Biochemist: The starting design is a 75-residue minibinder against a CYTH domain-containing protein from Acidobacteriota.

Target: MDNTTRTEYRRIFLFDSLPEPLTPASEHIQLFDNYIHETRLRLRSIRYPQTKTWRRSLEKLQFTDGSGISICEVSAIELSEYEHAVFEPFEGTEIRKNRYESRHEGRAVALDIYLGKLWGLNRGRIDFASEMEMRAFRLPDYAAIDVSDDQFFYDGNLVNLTFADVQARVAEMLQAKEKAG

Starting design: HKKFSREEIEEMVEILEALIEQLKDFFSDGDDKTFKVIIKKLEKKLKKLKKLDGDDDGDPPEDDDDEEDFEEREE

In silico complex, binder last:
Amino acid sequence: MDNTTRTEYRRIFLFDSLPEPLTPASEHIQLFDNYIHETRLRLRSIRYPQTKTWRRSLEKLQFTDGSGISICEVSAIELSEYEHAVFEPFEGTEIRKNRYESRHEGRAVALDIYLGKLWGLNRGRIDFASEMEMRAFRLPDYAAIDVSDDQFFYDGNLVNLTFADVQARVAEMLQAKEKAG
Amino acid sequence: HKKFSREEIEEMVEILEALIEQLKDFFSDGDDKTFKVIIKKLEKKLKKLKKLDGDDDGDPPEDDDDEEDFEEREE
């Protein structure tokens, strides 16, 4: 069992559709994230359809003040199937999404297609080794809007929302950008 | 109800004890309220498992405590 703590530096963006050559039938993994109420904890289950295996973890997330969702300290404990079952009484609210992988300028890009109440939301994520690399990076042309600085788009907040709520937030962001411009 | 063998119960106890130890290291002082709730529930589950391992049925444990809901196995 590995208990690790790391700082993640990430850019997060919205996109309209999977970029070529990806399609919904392309290889992907399936994320089932249960956000335990009134905590910073999520119970993450990942299904790997190609091997029909699972990885399960308990994760604790802490965002750096003022960084939106771009800088996060993550602590994780990998759980066996039996250990995961012990957490059943601590139900929360679940996000389900399919994660595809693409590449942009040599970096892996995670492309999340949300399911359920958030159907219609598509969110990309690129990880970096440092804050400097993160801030200097230009997002792919298919990235519709950079949301790295907005805590609204943290999955622990999104879990309580619908796609209509996301559309309203995006409209507000676009209006504010036009006025600033 | 599925009835577990003595060996299965002992394994469940070992797994749960190890998990509780890991959680004590995982939670910081700032998480103390959440930690206490989680640990308390896990320790209660551990106590019930140890009762099953030690209960040899000389005296039936007929509702002397009734903290668990053993009749929730329908449908």

How does it sit?

Structural biologist: Every structure and binding outcome here is computed rather than measured. The binder's first helix lays Ile15, Leu16, Leu19 and Leu23 along the target helix bearing Glu83, Val86 and Phe87, and rests Phe26 on neighbouring strands. Its connecting loop meets target Arg40 and Lys60, and its second helix covers target Thr39, Val86 and Phe90.

Biochemist: Take Leu19 to Phe, Leu23 to Arg and Phe26 to Leu. Both leucines touch target Phe87, and Phe26 makes a backbone hydrogen bond with target Lys60. Does this mutant hold on as well?

Structural biologist: No, it is predicted to hold less well, and cannot be placed reliably. A charge on a hydrophobic patch or the lost ring could be responsible, but the mutations cannot be separated.

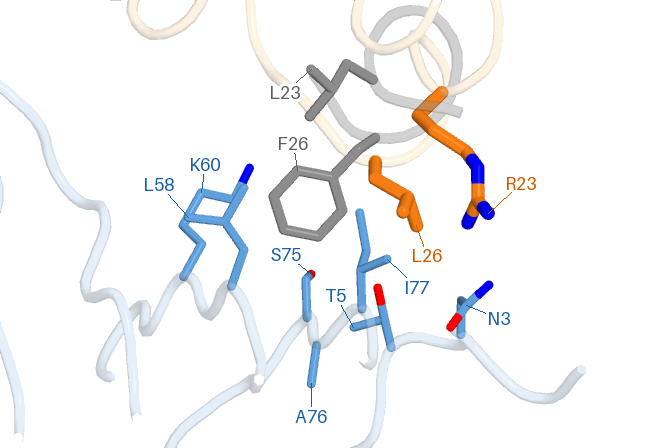
Phe26 to Leu and Leu23 to Arg, old side chains gray and new ones orange, with target residues including Leu58, Lys60 and Ile77 in blue. In every panel, a dashed line is a polar contact in that particular model; the text follows the consensus of the predictions, so the two can differ.

Biochemist: Lys41, in the second helix, leans on target Phe90. Does Lys41 to Met make the binder less effective?

Structural biologist: No, it is predicted to be about equally effective. Methionine touches the same ring, so either flexible chain probably serves. The starting sequence remains the working design.

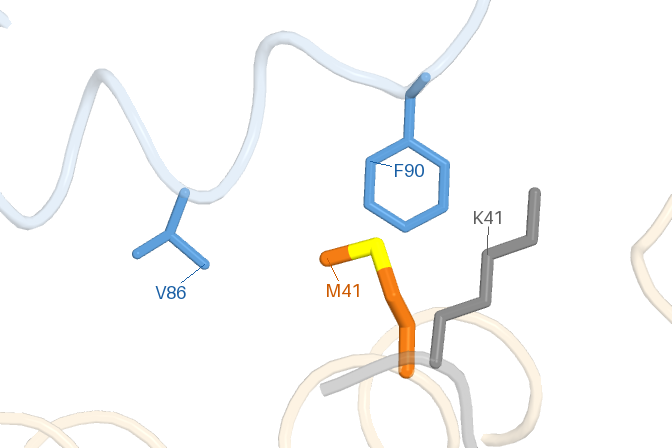
Lys41 to Met beside target Val86 and Phe90.

Biochemist: Are Phe26 to Asp, Asp31 to Ile and Val37 to Met deleterious together? Phe26 covers the target strands, loop residue Asp31 pairs with target Arg40 and Lys60, and Val37 has no lasting contact.

Structural biologist: Yes, deleterious in the prediction, with no dependable pose. Removing both aromatic packing and salt bridges is a plausible cause.

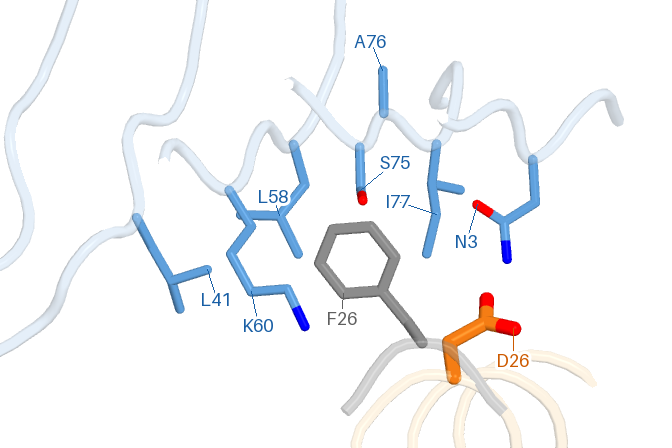
Phe26 to Asp, overlaid on the earlier pose, near target Leu58, Lys60 and Ile77.

Biochemist: Binder Phe27 touches target Leu41. With Phe27 to Asn, plus Asp31 to Pro at that salt-bridging position, does it still hold as well?

Structural biologist: No, the predicted hold is weaker and the placement uncertain. Asparagine may suit leucine poorly, while proline removes a charge and constrains the loop.

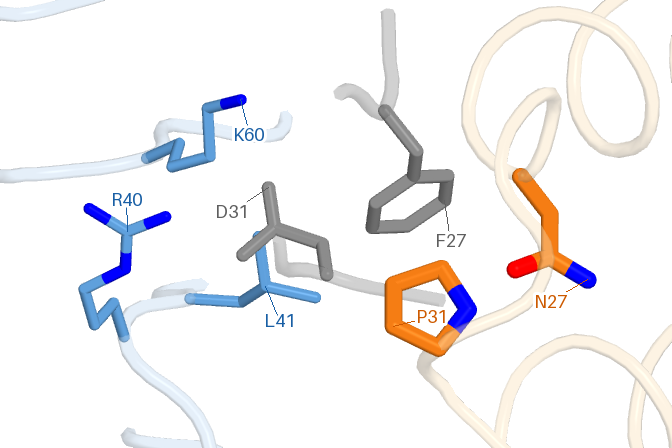
Asp31 to Pro and Phe27 to Asn, overlaid on the earlier pose, near target Arg40, Leu41 and Lys60.

Biochemist: Gln22, in the first helix, rests against target Met1. Does Gln22 to Arg make binding less effective?

Structural biologist: No, it is predicted to be more effective. Arginine forms salt bridges with target Asp2 and Glu83 and hydrogen-bonds to the backbone of target Glu78. Its reach and charge apparently outweigh binder Leu19 losing touch with target Phe87. Arg22 joins the working design.

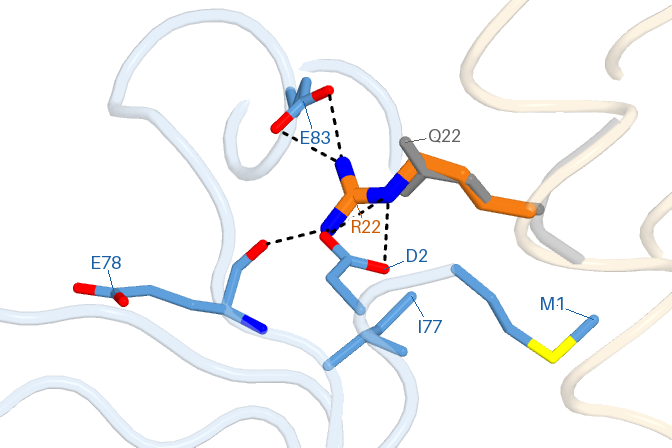
Gln22 to Arg among target Met1, Asp2, Glu78 and Glu83.

Biochemist: Is Leu19 to Asn with Arg22 to Glu deleterious? Leu19 now touches target Glu83 and Val86, beside Arg22's bridges.

Structural biologist: Yes, predicted binding is far worse, and no clear pose emerges. Glutamate probably repels the target's acids, and asparagine may weaken hydrophobic packing.

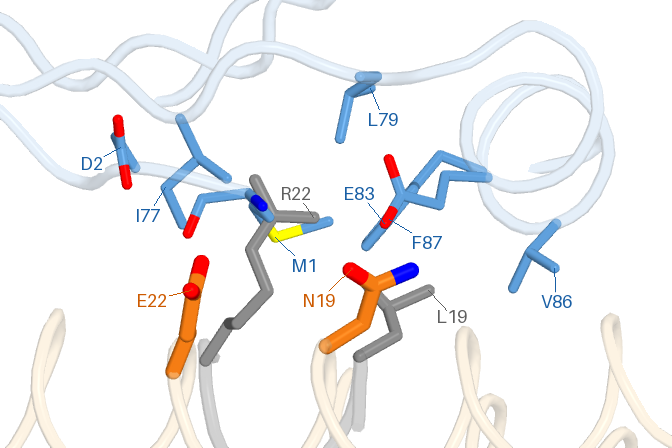
Arg22 to Glu and Leu19 to Asn near target Asp2, Glu83 and Val86.

Biochemist: Consider Ile15 to Val, Asp31 to Glu and Ile38 to Tyr. On the target, these positions meet Tyr82 and Glu83, Arg40 and Lys60, and Phe90, respectively. Does the mutant hold as well?

Structural biologist: No, it is expected to hold less well. Val15 keeps its partners and Tyr38 adds target Ile36 and Phe87, but Glu31 loses the bridges. The binder shifts, and its Phe26 leaves target Leu58 and Glu59. The bulkier ring or longer acid may disturb the fit.

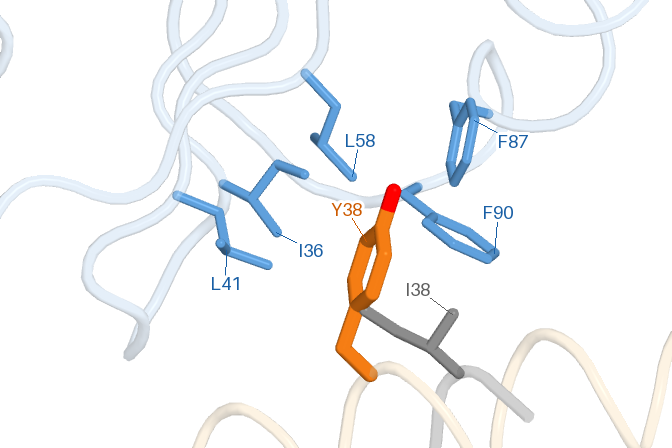
Ile38 to Tyr near target Ile36, Phe87 and Phe90.

Biochemist: The loop's Gly30 has no steady partner, and Leu42 in the second helix touches target Val86. Do Gly30 to Asp and Leu42 to Val make it less effective?

Structural biologist: No, more effective by prediction, and both enter the working design. Asp30 pairs with target Arg40 and Lys60, Val42 keeps its contact, and binder Leu16 gains target Tyr82. Charge pairing is a likely contributor, though neither mutation appears alone.

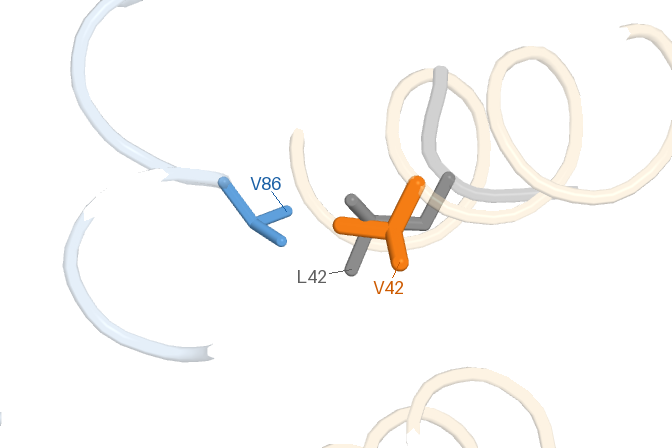
Leu42 to Val beside target Val86.

Biochemist: Is Leu23 to Phe with Asp30 to Leu deleterious? That alters a contact with target Phe87 and those new bridges.

Structural biologist: Yes, severely so in the prediction, leaving no trustworthy pose. Leucine cannot form salt bridges, and phenylalanine may crowd its site.

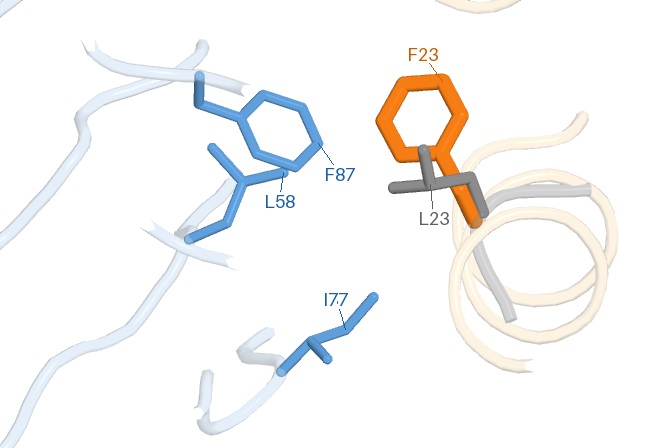
Leu23 to Phe near target Leu58, Ile77 and Phe87.

Biochemist: With Ile15 to Val alone, against target Tyr82 and Glu83, does it hold as well?

Structural biologist: Yes, the predicted hold is about the same. Valine keeps only Tyr82, suggesting the other contact is dispensable. The working design is unchanged.

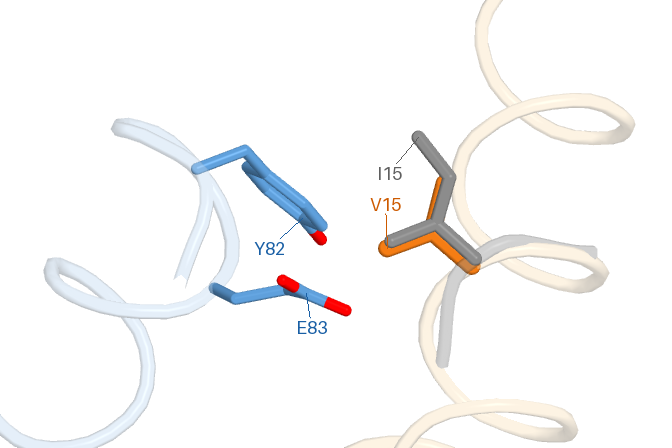
Ile15 to Val beside target Tyr82 and Glu83.

Biochemist: Does Ile38 to Leu, where the second helix meets target Phe90, reduce effectiveness?

Structural biologist: Yes, predicted binding falls sharply. Leucine touches both Phe87 and Phe90 on the target, but the pose moves. The two side chains are isomers, so isoleucine's branching probably matters more than an added contact.

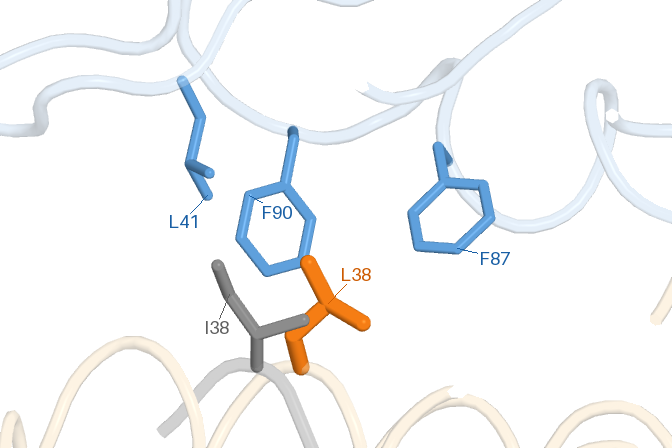
Ile38 to Leu near target Leu41, Phe87 and Phe90.

Biochemist: Are Leu23 to Ala and Asp25 to Asn deleterious? Leu23 sits on target Phe87, while Asp25 only grazes target Met1 and Asn3.

Structural biologist: Yes, the computed loss is large, with no reliable placement. Alanine may leave a hydrophobic gap, although the lost charge could also matter.

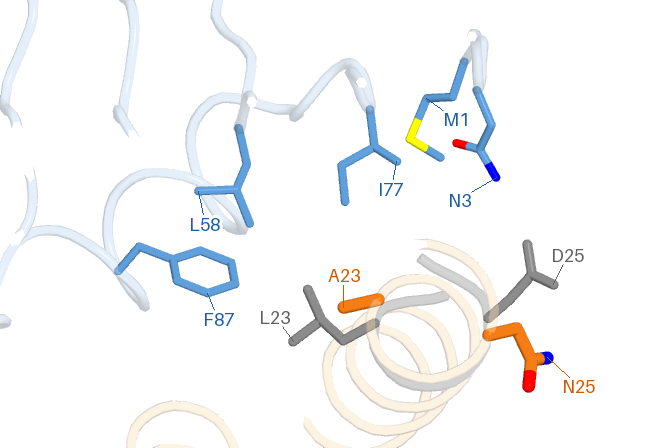
Leu23 to Ala and Asp25 to Asn near target Met1, Asn3 and Phe87.

Biochemist: Glu11, in the first helix, makes no lasting target contact. Does the Glu11 to Arg mutant hold as well?

Structural biologist: Yes, about as well, as modelled. Arginine finds no partner either, which probably explains why reversing the charge matters little. Glu11 stays.

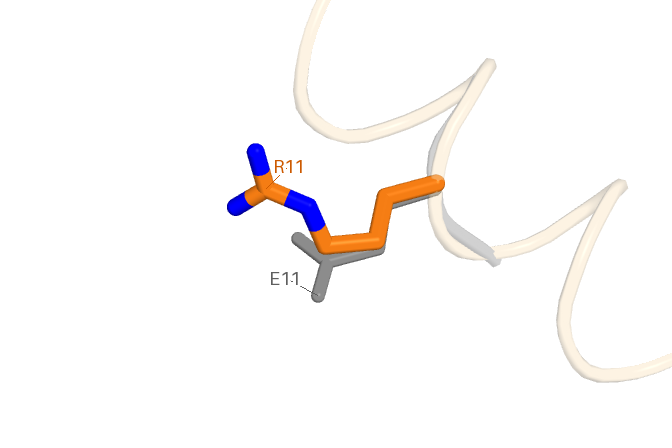
Glu11 to Arg, with no target residue close enough to draw.

Biochemist: Do Asp29 to Glu and Phe35 to Ile make it less effective? Asp29 lacks a regular partner, and Phe35 in the second helix touches target Leu41.

Structural biologist: Yes, it is predicted to be far less effective. Ile35 keeps that contact, but the binder shifts. Despite new packing elsewhere, its Leu16 and Leu19 leave target Val86, and Asp30 loses target Arg40. The ring may help set the binder's orientation.

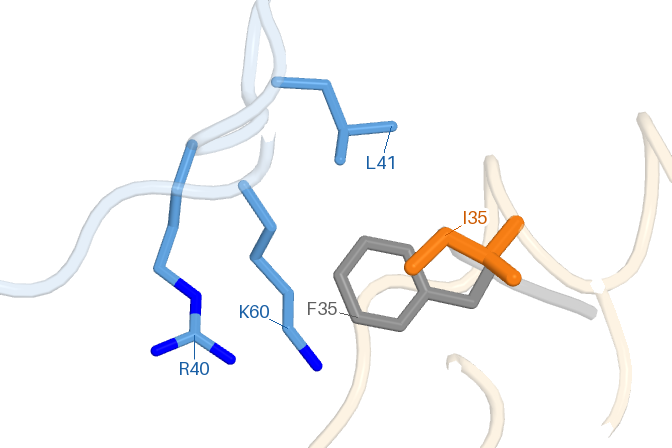
Phe35 to Ile near target Arg40, Leu41 and Lys60.

Biochemist: Is combining Ile15 to Val, Ser28 to Lys and Lys45 to Met deleterious? Ile15 touches target Tyr82 and Glu83, Ser28 has no steady partner, and Lys45 in the second helix touches target Val86.

Structural biologist: No, it is predicted to be advantageous, and all three are kept. Met45 spans target Val86, Pro89 and Phe90, Val15 retains target Tyr82, and Lys28 stays unengaged. Binder Phe35 gains target Arg40, while Leu16 loses Tyr82. Val15 alone is neutral, so methionine's hydrophobic coverage is a plausible cause, though Lys28 may contribute.

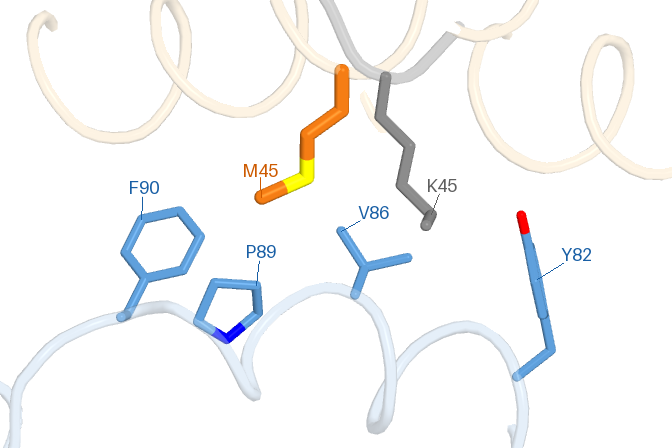
Lys45 to Met near target Tyr82, Val86, Pro89 and Phe90.

Biochemist: Which design is best overall?

Structural biologist: The one carrying Val15, Arg22, Lys28, Asp30, Val42 and Met45. Its interface is confidently modelled, and its predicted binding is far better than the start's.

Final design: HKKFSREEIEEMVEVLEALIERLKDFFKDDDDKTFKVIIKKVEKMLKKLKKLDGDDDGDPPEDDDDEEDFEEREE

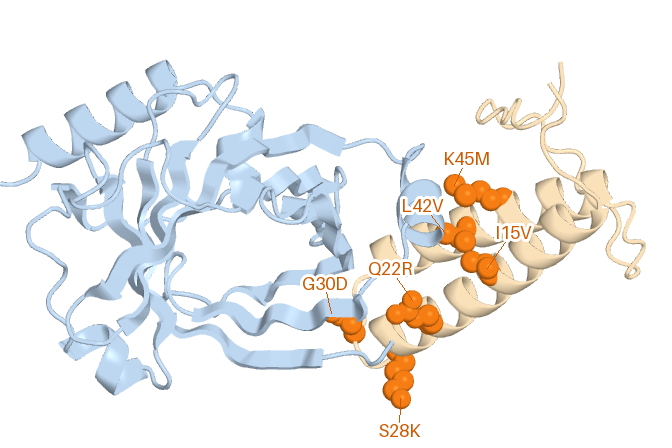
The final complex, target pale blue and binder pale orange, with side chains that differ from the start as orange spheres.

Biochemist: What does this target want from a binder?

Structural biologist: The predictions favor a hydrophobic face over target Leu41, Val86, Phe87 and Phe90, built from binder Leu19, Leu23, Phe27, Phe35, Ile38 and Met45, with Phe26's ring on the target strands. Around it, they favor arginine at binder position 22, facing target Glu83, and loop aspartates near target Arg40 and Lys60. Binder positions 11, 15 and 41 tolerate the substitutions seen. The predictions disfavor leucine at 38 and, judging from combined mutations, stripping the loop's acids, putting an acid at 22, or making the central hydrophobic residues polar, smaller or bulkier.